# Mutations in a nanobody designed against a carrier domain protein

Target, a carrier domain-containing protein from Acidobacteriota: MSDSAASEPRQQRSETFSRLVGLMRASATEEHDWDAVEPGTTTESLGFDSLSILDLLYDVEHEFGVEIEAEEVVEAKTLGDVVRLLEERGAG

Starting nanobody: QVQLVESGGGLVQAGDSLRLSCAASGRTDGIYFMGWFRQALGKEREFVAVIYWRNGLAYYTDSVKGRFTISRDNAKNTVYLQMNSLKPEDTAVYYCARIEKPIGGSLTDPGVPAYWGQGTQVTVSS

Structure prediction before any mutation:
């Protein structure tokens, strides 16, 4: 009997992903199922607007010690996009 | 250890423009926003505009969008607020801030940890 319990075909959570989610949780204005977020989840779907993105950006640069350019902020739509930027900057 | 000095305030008529400047001295390193808050007589200090110092991303309160522009000059360690199409409702003391908020803090909270200037008065007569 095959077990077809759906695991997401998307990439497994990384340490960087978990740290990012922690920062987003600290800045969020409403509670979400943070255990259900995945790399394809958009920041917009979690209620982040241009203001809360700036709040988050500050926290991210402070926590990870990275520099993210304005164009990169505009282009990063998903948590996976953000994680990719962080890991390219040498973040763990 | 950070000192902020605002200038450029004054008395103008509705529809006029003004440019505020805020020169920062002392420590210049770190991760921070520079911004402007304002306080009208009898009201609480409120957020106007902010710029993320390193990359130049800016945010504005709704009532000033399209009329005000925040900008920076890295070489002079100075932030500016260009205020166009001024309205009597813009009358306030304008305060410069260097914001170094805690993780999870809100950069638009008037109680946010920040260094503050002494303020410059802007009065817009109808």
């Amino acid at each position: 009997m095959s077990d077809s319990a759906a695991s997401e075909p998307r990439q497994q959570r990384s340490e960087t992903f978990s740290r990012l989610v922690g920062l987003m949780r600290a800045s969020a204005t409403e509670e979400h199922d943070w255990d259900a977020v995945e790399p394809g989840t958009t920041t917009e779907s979690l209620g982040f607007d241009s203001l809360s993105i700036l709040d988050l950006l500050y926290d991210v640069e402070h926590e990870f010690g990275v520099e993210i350019e304005a164009e990169e902020v505009v282009e990063a739509k998903t948590l996976g996009d953000v994680v990719r930027l962080l890991e390219e900057r040498g973040a763990g | 250890q950070v000192q902020l000095v605002e200038s450029g305030g004054g008395l103008v008529q509705a529809g006029d423009s003004l440019r505020l400047s805020c020169a920062a001295s002392g420590r210049t390193d770190g991760i921070y926003f520079m911004g402007w808050f304002r306080q009208a007589l009898g009201k609480e200090r409120e957020f106007v505009a902010v710029i993320y110092w390193r990359n130049g991303l800016a945010y504005y309160t709704d009532s000033v969008k399209g009329r005000f522009t925040i900008s920076r000059d890295n070489a002079k360690n100075t932030v500016y607020l260009q205020m166009n199409s001024l309205k009597p409702e813009d009358t306030a003391v304008y305060y410069c801030a260097r914001i170094e908020k805690p993780i999870g803090g809100s950069l638009t909270d008037p109680g946010v940890p920040a260094y503050w200037g002494q303020g410059t008065q802007v009065t817009v007569s109808s």

The site was largely helical, with a hydrophobic patch (target Leu51, Leu54, Tyr58) among acidic residues (Asp55, Asp59, Glu61) and beside an acidic loop (Glu67 to Glu69). Both chains are numbered sequentially, without an antibody scheme.

All structures and outcomes were computed, and none was measured in a laboratory. Each candidate was made from the working design, the best so far, and compared with it. Mutations always refer to the binder.

1. Ser106→Arg/Leu107→Phe changed CDR3, where serine had grazed target Asp55 and leucine had rested on Leu51, Leu54 and Asp55. Following these mutations, the binder was predicted to bind more tightly, and both were carried forward. Phe107 kept leucine's contacts, Arg106 hydrogen-bonded to the target's Ser27 backbone, and binder Lys101 gained a salt bridge to target Asp55. The added polar contacts or the larger ring may have helped.

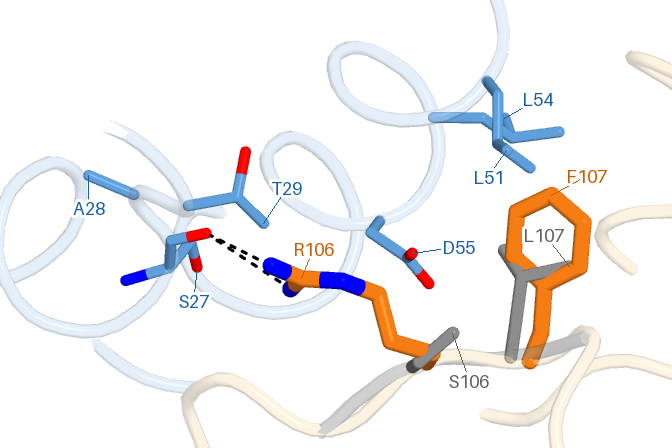
Ser106→Arg/Leu107→Phe near target Ser27, Leu51, Leu54 and Asp55, with old side chains gray, new ones orange and target residues blue. In every panel, a dashed line is a polar contact in that particular model; the text goes by what most predictions agree on, which may be fewer bonds.

2. Phe33→Val/Leu57→Ile replaced a CDR1 ring lying against target Leu54 and Tyr58, and a CDR2 leucine against target Leu54 and Ala70. Set against the working design, this variant was a weaker predicted binder. Ile57 kept its partners, but Val33 lost target Leu54, suggesting poorer coverage of the hydrophobic patch.

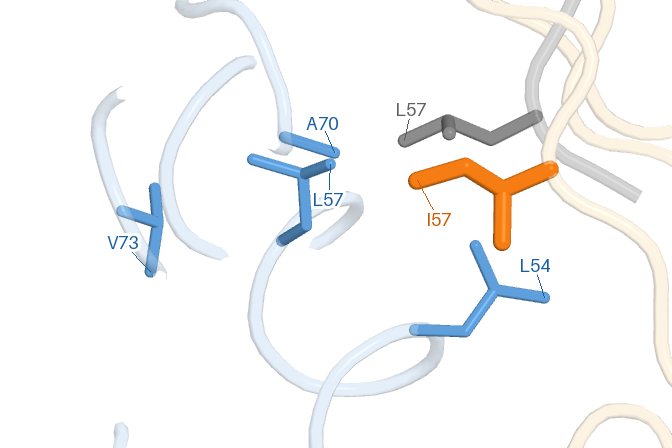
Leu57→Ile with target Leu54, Leu57, Ala70 and Val73.

3. Leu57→Phe/Phe107→Ile altered the same leucine and the ring covering target Leu51, Leu54 and Asp55. The candidate was a weaker computed hit. Phe57 lost target Ala70, and Ile107 stopped packing against target Asp55 while retaining its backbone hydrogen bond. Shape apparently mattered as well as hydrophobicity.

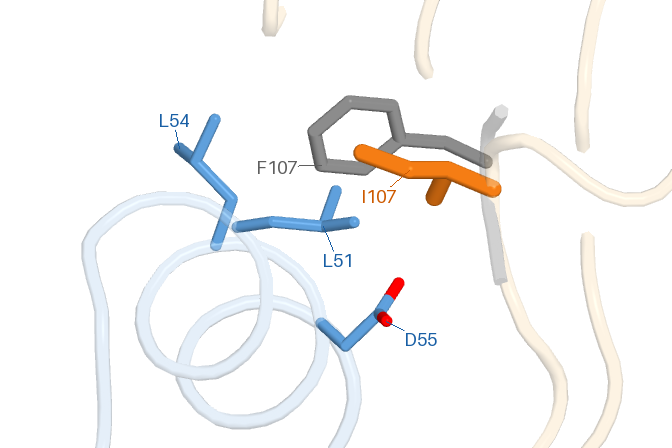
Phe107→Ile with target Leu51, Leu54 and Asp55.

4. Tyr32→His/Arg106→Gln replaced a CDR1 tyrosine brushing target Tyr58 and the arginine bonded to target Ser27. Of the two designs, the variant was predicted to be much the weaker. His32 stayed peripheral and Gln106 lost the bond, while the salt bridge from binder Lys101 to target Asp55 disappeared. These polar losses plausibly contributed.

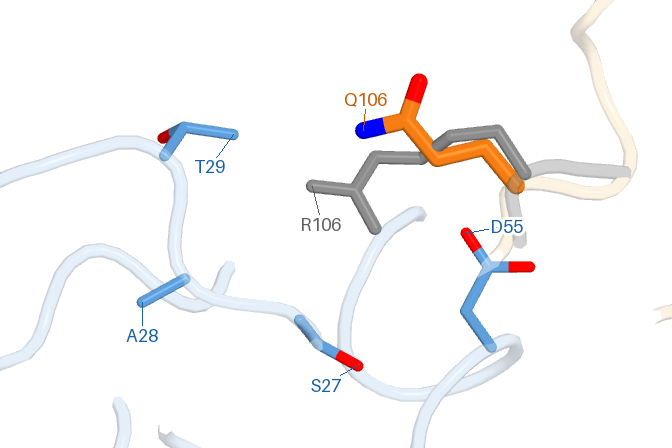
Arg106→Gln with target Ser27, Thr29 and Asp55.

5. Lys101→Arg/Ile103→Glu changed CDR3 residues that had engaged target Asp55, Tyr58 and Asp59 (lysine) and Leu23 and Asp59 (isoleucine). Afterward, the binder was expected to bind far less tightly. Arg101 kept the salt bridges but lost the backbone-mediated hydrogen bonds, and Glu103 had no stable partner. Arginine's bulk or an acid near target Asp59 may have unsettled the loop.

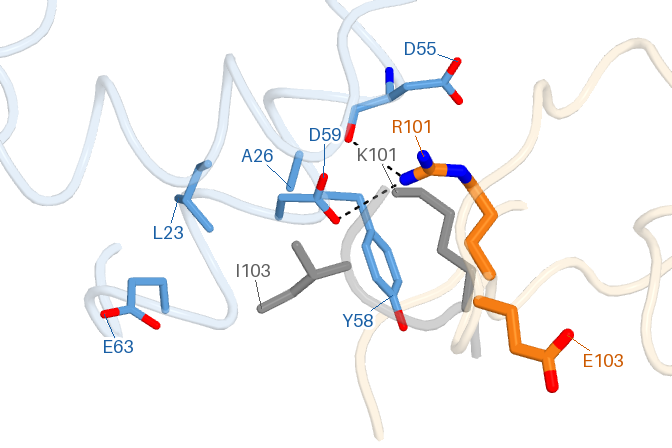
Lys101→Arg/Ile103→Glu with target Leu23, Asp55, Tyr58 and Asp59.

6. Tyr32→Leu/Pro102→Asn replaced residues that only skimmed target Tyr58 and Asp59, respectively. Beside the working design, this variant was a far weaker modelled binder. Leu32 settled against target Tyr58, but binder Ile31 lost its hold on target Tyr58 and His62. Proline's rigidity may also have been supporting CDR3.

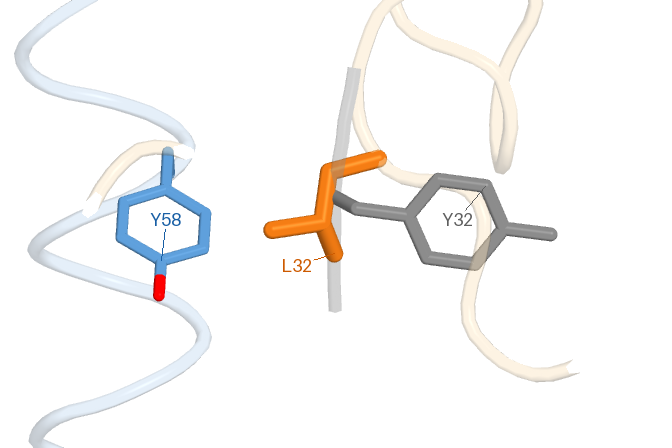
Tyr32→Leu with target Tyr58.

7. Tyr32→Val/Arg106→Met again removed the tyrosine beside target Tyr58 and the arginine bonded to target Ser27. The result was a weaker predicted hit. Val32 packed against target Tyr58, but Met106 made no lasting contact, perhaps because its side chain cannot donate a hydrogen bond.

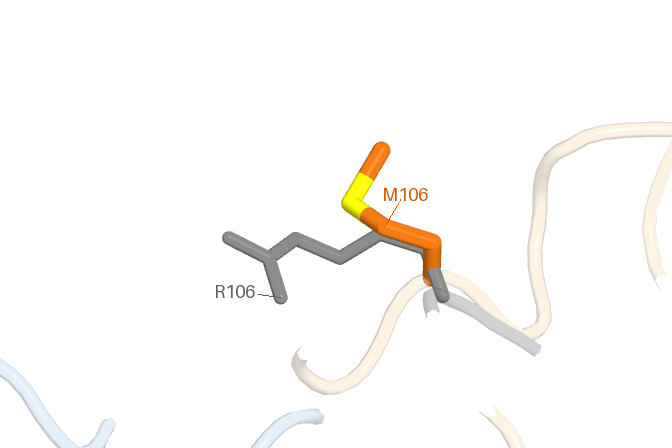
Arg106→Met, with the old binder laid onto the new pose.

8. Tyr32→Phe/Glu100→Tyr changed residues at the fringe of target Tyr58. Built from the working design, this variant was computed to be the weaker binder. Both new rings remained marginal, and contacts were gained elsewhere, so the contacts did not explain the decline.

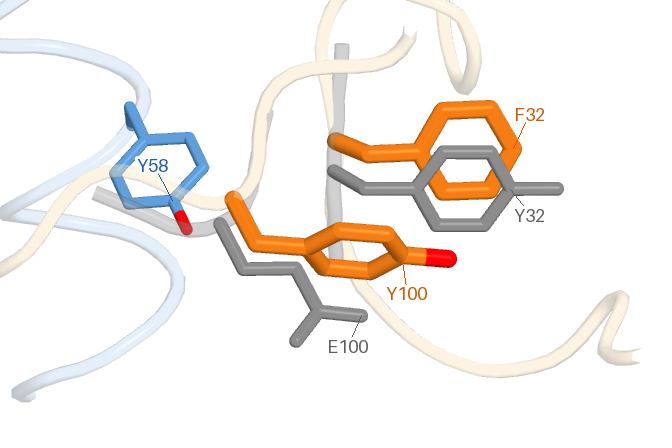
Tyr32→Phe/Glu100→Tyr with target Tyr58.

9. Arg54→Ser/Leu57→Pro changed CDR2. Arginine had formed salt bridges with target Glu61, Glu67 and Glu69 and bonded to the Ile68 backbone, while leucine had touched target Leu54 and Ala70. Following the mutations, predicted binding was less tight. Ser54 had no stable contact and Pro57 lost target Ala70, so lost charge pairing and packing were both likely causes.

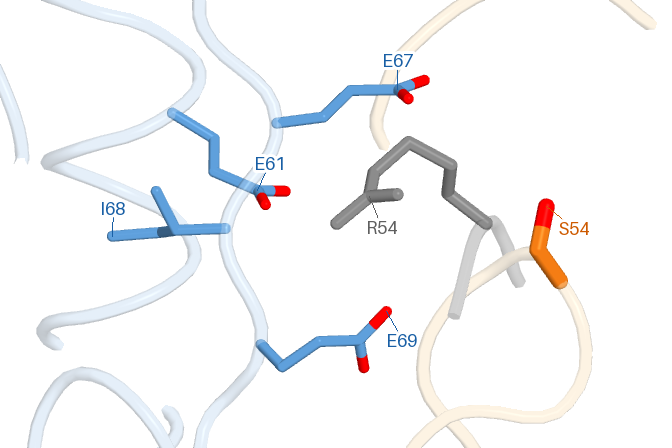
Arg54→Ser with target Glu61, Glu67, Ile68 and Glu69.

10. Gly104→Met/Arg106→Lys replaced a glycine whose backbone bonded to target Asp59 and the arginine reaching target Ser27. Against the working design, the variant was a weaker predicted binder. Neither new residue held a contact, suggesting that positive charge alone was insufficient at position 106.

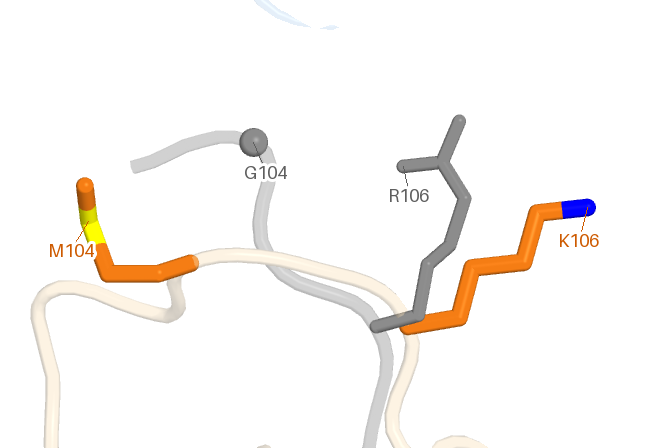
Gly104→Met/Arg106→Lys, with the old binder laid onto the new pose.

11. Tyr32→Ile/Gly104→Asp altered the tyrosine grazing target Tyr58 and the glycine bonded to target Asp59. This was a comparable computed hit and was not carried forward. Ile32 took over packing against target Tyr58 from binder Ile31, and Asp104 lost glycine's bond. New contacts from binder Asn55 to target Ile68 and Ala70 may have compensated.

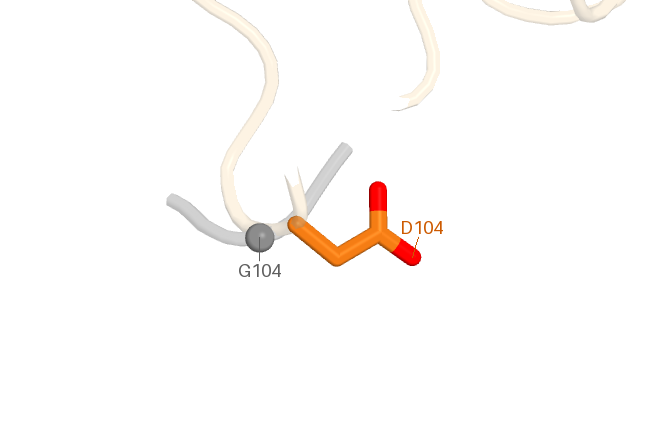
Gly104→Asp, with the old binder laid onto the new pose.

12. Arg54→Lys/Lys101→Arg exchanged the basic residues facing target Glu61, Glu67 and Glu69 on one side and Asp55 and Asp59 on the other. The variant was predicted to be by far the weaker binder. Arg101 retained most contacts, but Lys54 reached only target Glu67. Lysine's single amine probably could not span the acids as arginine's broad guanidinium group had, although neither mutation was tested alone.

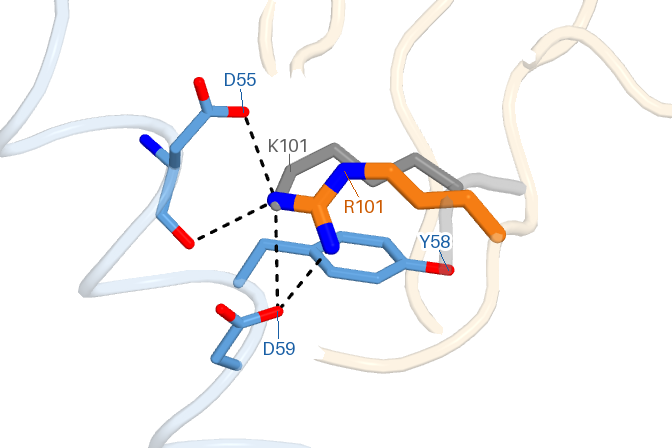
Lys101→Arg with target Asp55, Tyr58 and Asp59.

13. Ile31→Arg/Arg106→His replaced the CDR1 isoleucine against target Tyr58 and His62 and the arginine bonded to target Ser27. With these mutations, the binder was predicted to bind more tightly, and it became the working design. Arg31 formed a salt bridge with target Glu61 and hydrogen bonds with His62 and the Val66 backbone. His106 lay against target Ser27 and hydrogen-bonded to Asp55. Either residue may have improved the match to this acidic surface.

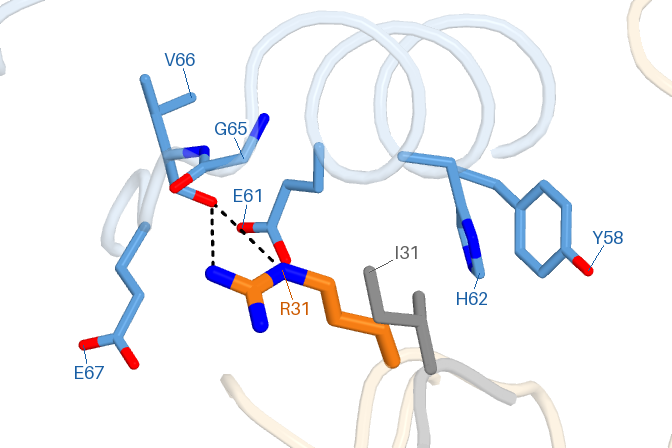
Ile31→Arg with target Tyr58, Glu61, His62 and Val66.

14. Arg54→Lys/Lys101→Leu changed the arginine spanning the target's glutamates and the lysine paired with target Asp59. Set against the new working design, the variant was a far weaker predicted binder. It could not be placed reliably, so weakened charge pairing was only a possible explanation.

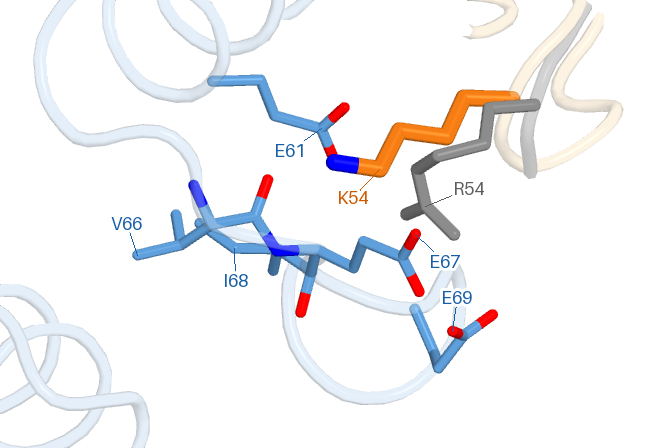
Arg54→Lys laid onto the earlier pose, with target Glu61, Glu67 and Glu69.

15. Tyr52→Leu/Lys101→Arg replaced that lysine and a CDR2 tyrosine that had packed against target Leu57, Tyr58 and Glu61, hydrogen-bonding to the last. The candidate was a much weaker computed hit. Its position was uncertain. Leucine lacks tyrosine's ring and hydroxyl, but Arg101 had also accompanied earlier large declines.

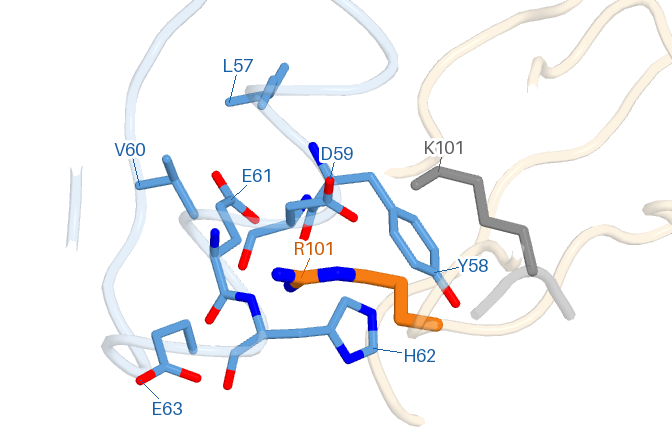
Lys101→Arg laid onto the earlier pose, with target Tyr58, Asp59 and His62.

16. Arg54→Asn/Lys101→Trp removed the charges facing the target's glutamates and Asp59. Of the two designs, this one was expected to be far weaker. No dependable binding arrangement emerged, possibly because neutral side chains could not replace the salt bridges.

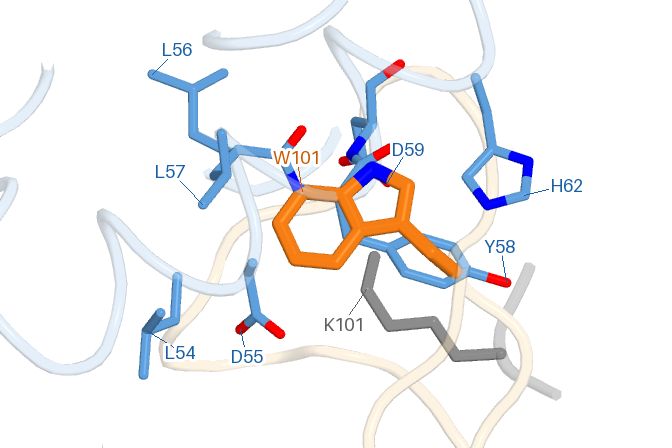
Lys101→Trp laid onto the earlier pose, with target Asp55, Tyr58 and Asp59.

17. Ile99→Val/Gly104→Glu changed a CDR3 isoleucine skimming target Tyr58 and the glycine bonded to target Asp59. Afterward, modelled binding was far less tight. Neither new residue held a contact, and binder Lys101, Ile103 and His106 lost packing. CDR3 may have shifted, though the earlier tolerance of Asp104 argued against blaming negative charge alone.

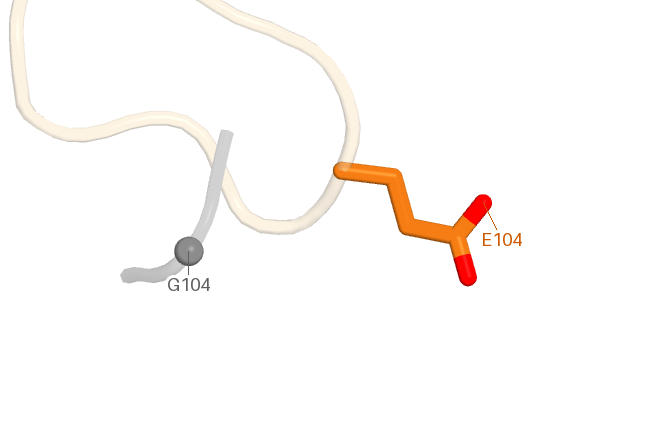
Gly104→Glu, with the old binder laid onto the new pose.

18. Arg54→Asn/Phe107→His replaced the arginine among the target's glutamates and the ring on target Leu51, Leu54 and Asp55. Relative to the working design, the variant was a much weaker predicted binder. Asn54 had no stable partner and His107 merely brushed target Leu51, suggesting that both a charged and a hydrophobic anchor were lost.

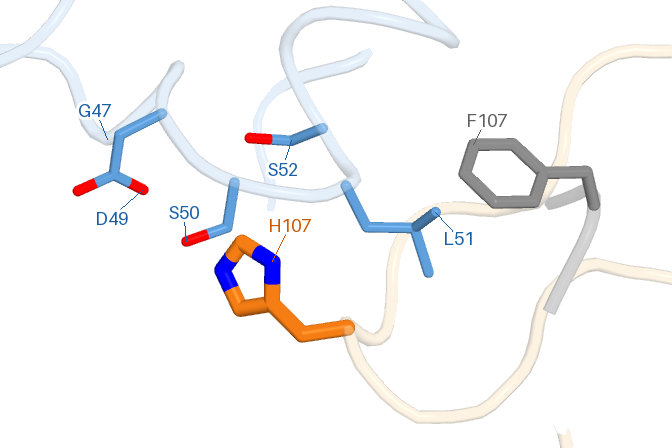
Phe107→His near target Asp49, Ser50 and Leu51, with the old binder laid onto the new pose.

19. Arg31→Ile/Asn55→Asp reverted the arginine engaging target Glu61, His62 and Val66, and changed a CDR2 asparagine touching target Ile68 and Glu69. This was a far weaker computed hit. Ile31 regained target Tyr58 but offered no salt bridge, and binder Asp55 sat close to target Glu69. Repulsion probably compounded the loss of arginine.

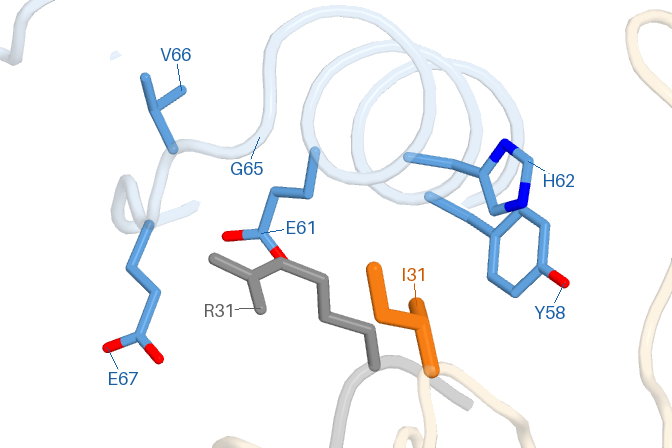
Arg31→Ile with target Tyr58, Glu61, His62 and Val66.

The best design overall was candidate 13, which differed from the start by Ile31→Arg/Ser106→His/Leu107→Phe. Its interface was modelled with confidence, and it was predicted to bind more tightly than the starting nanobody.

Final sequence: QVQLVESGGGLVQAGDSLRLSCAASGRTDGRYFMGWFRQALGKEREFVAVIYWRNGLAYYTDSVKGRFTISRDNAKNTVYLQMNSLKPEDTAVYYCARIEKPIGGHFTDPGVPAYWGQGTQVTVSS

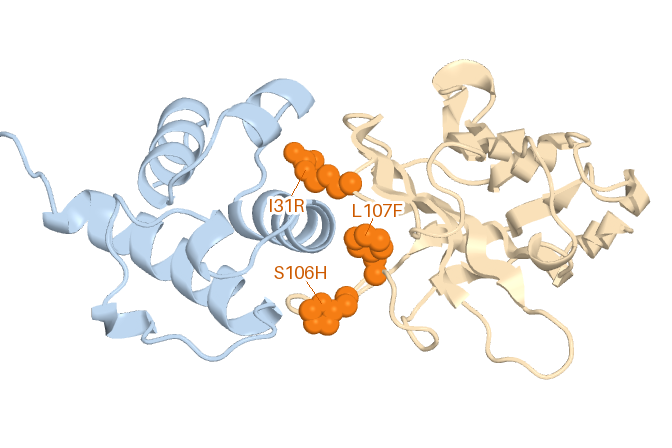
The final complex, with the target pale blue, the binder pale orange and side chains that differ from the start as orange spheres.

The predictions favored a binder with basic and hydrogen-bonding residues around a hydrophobic center. Binder Arg31 and Arg54 met the target's glutamates, Lys101 met its Asp59, and neutral Asn55 sat beside its acidic loop. Position 106 appeared to suit a hydrogen-bond donor able to reach target Ser27 or Asp55. Binder aromatics at 33, 52, 59 and 107, with leucine at 57, covered the hydrophobic patch, while Ile103 and the Gly104 backbone met target Asp59.

The predictions disfavored replacing binder Arg54 or Lys101, even with the same charge, shrinking the rings at 33, 52 or 107, and placing acids at 55 or 103. No candidate mutated at 32 or 104 brought a gain. Because mutations came in pairs, these preferences for individual positions remained inferences.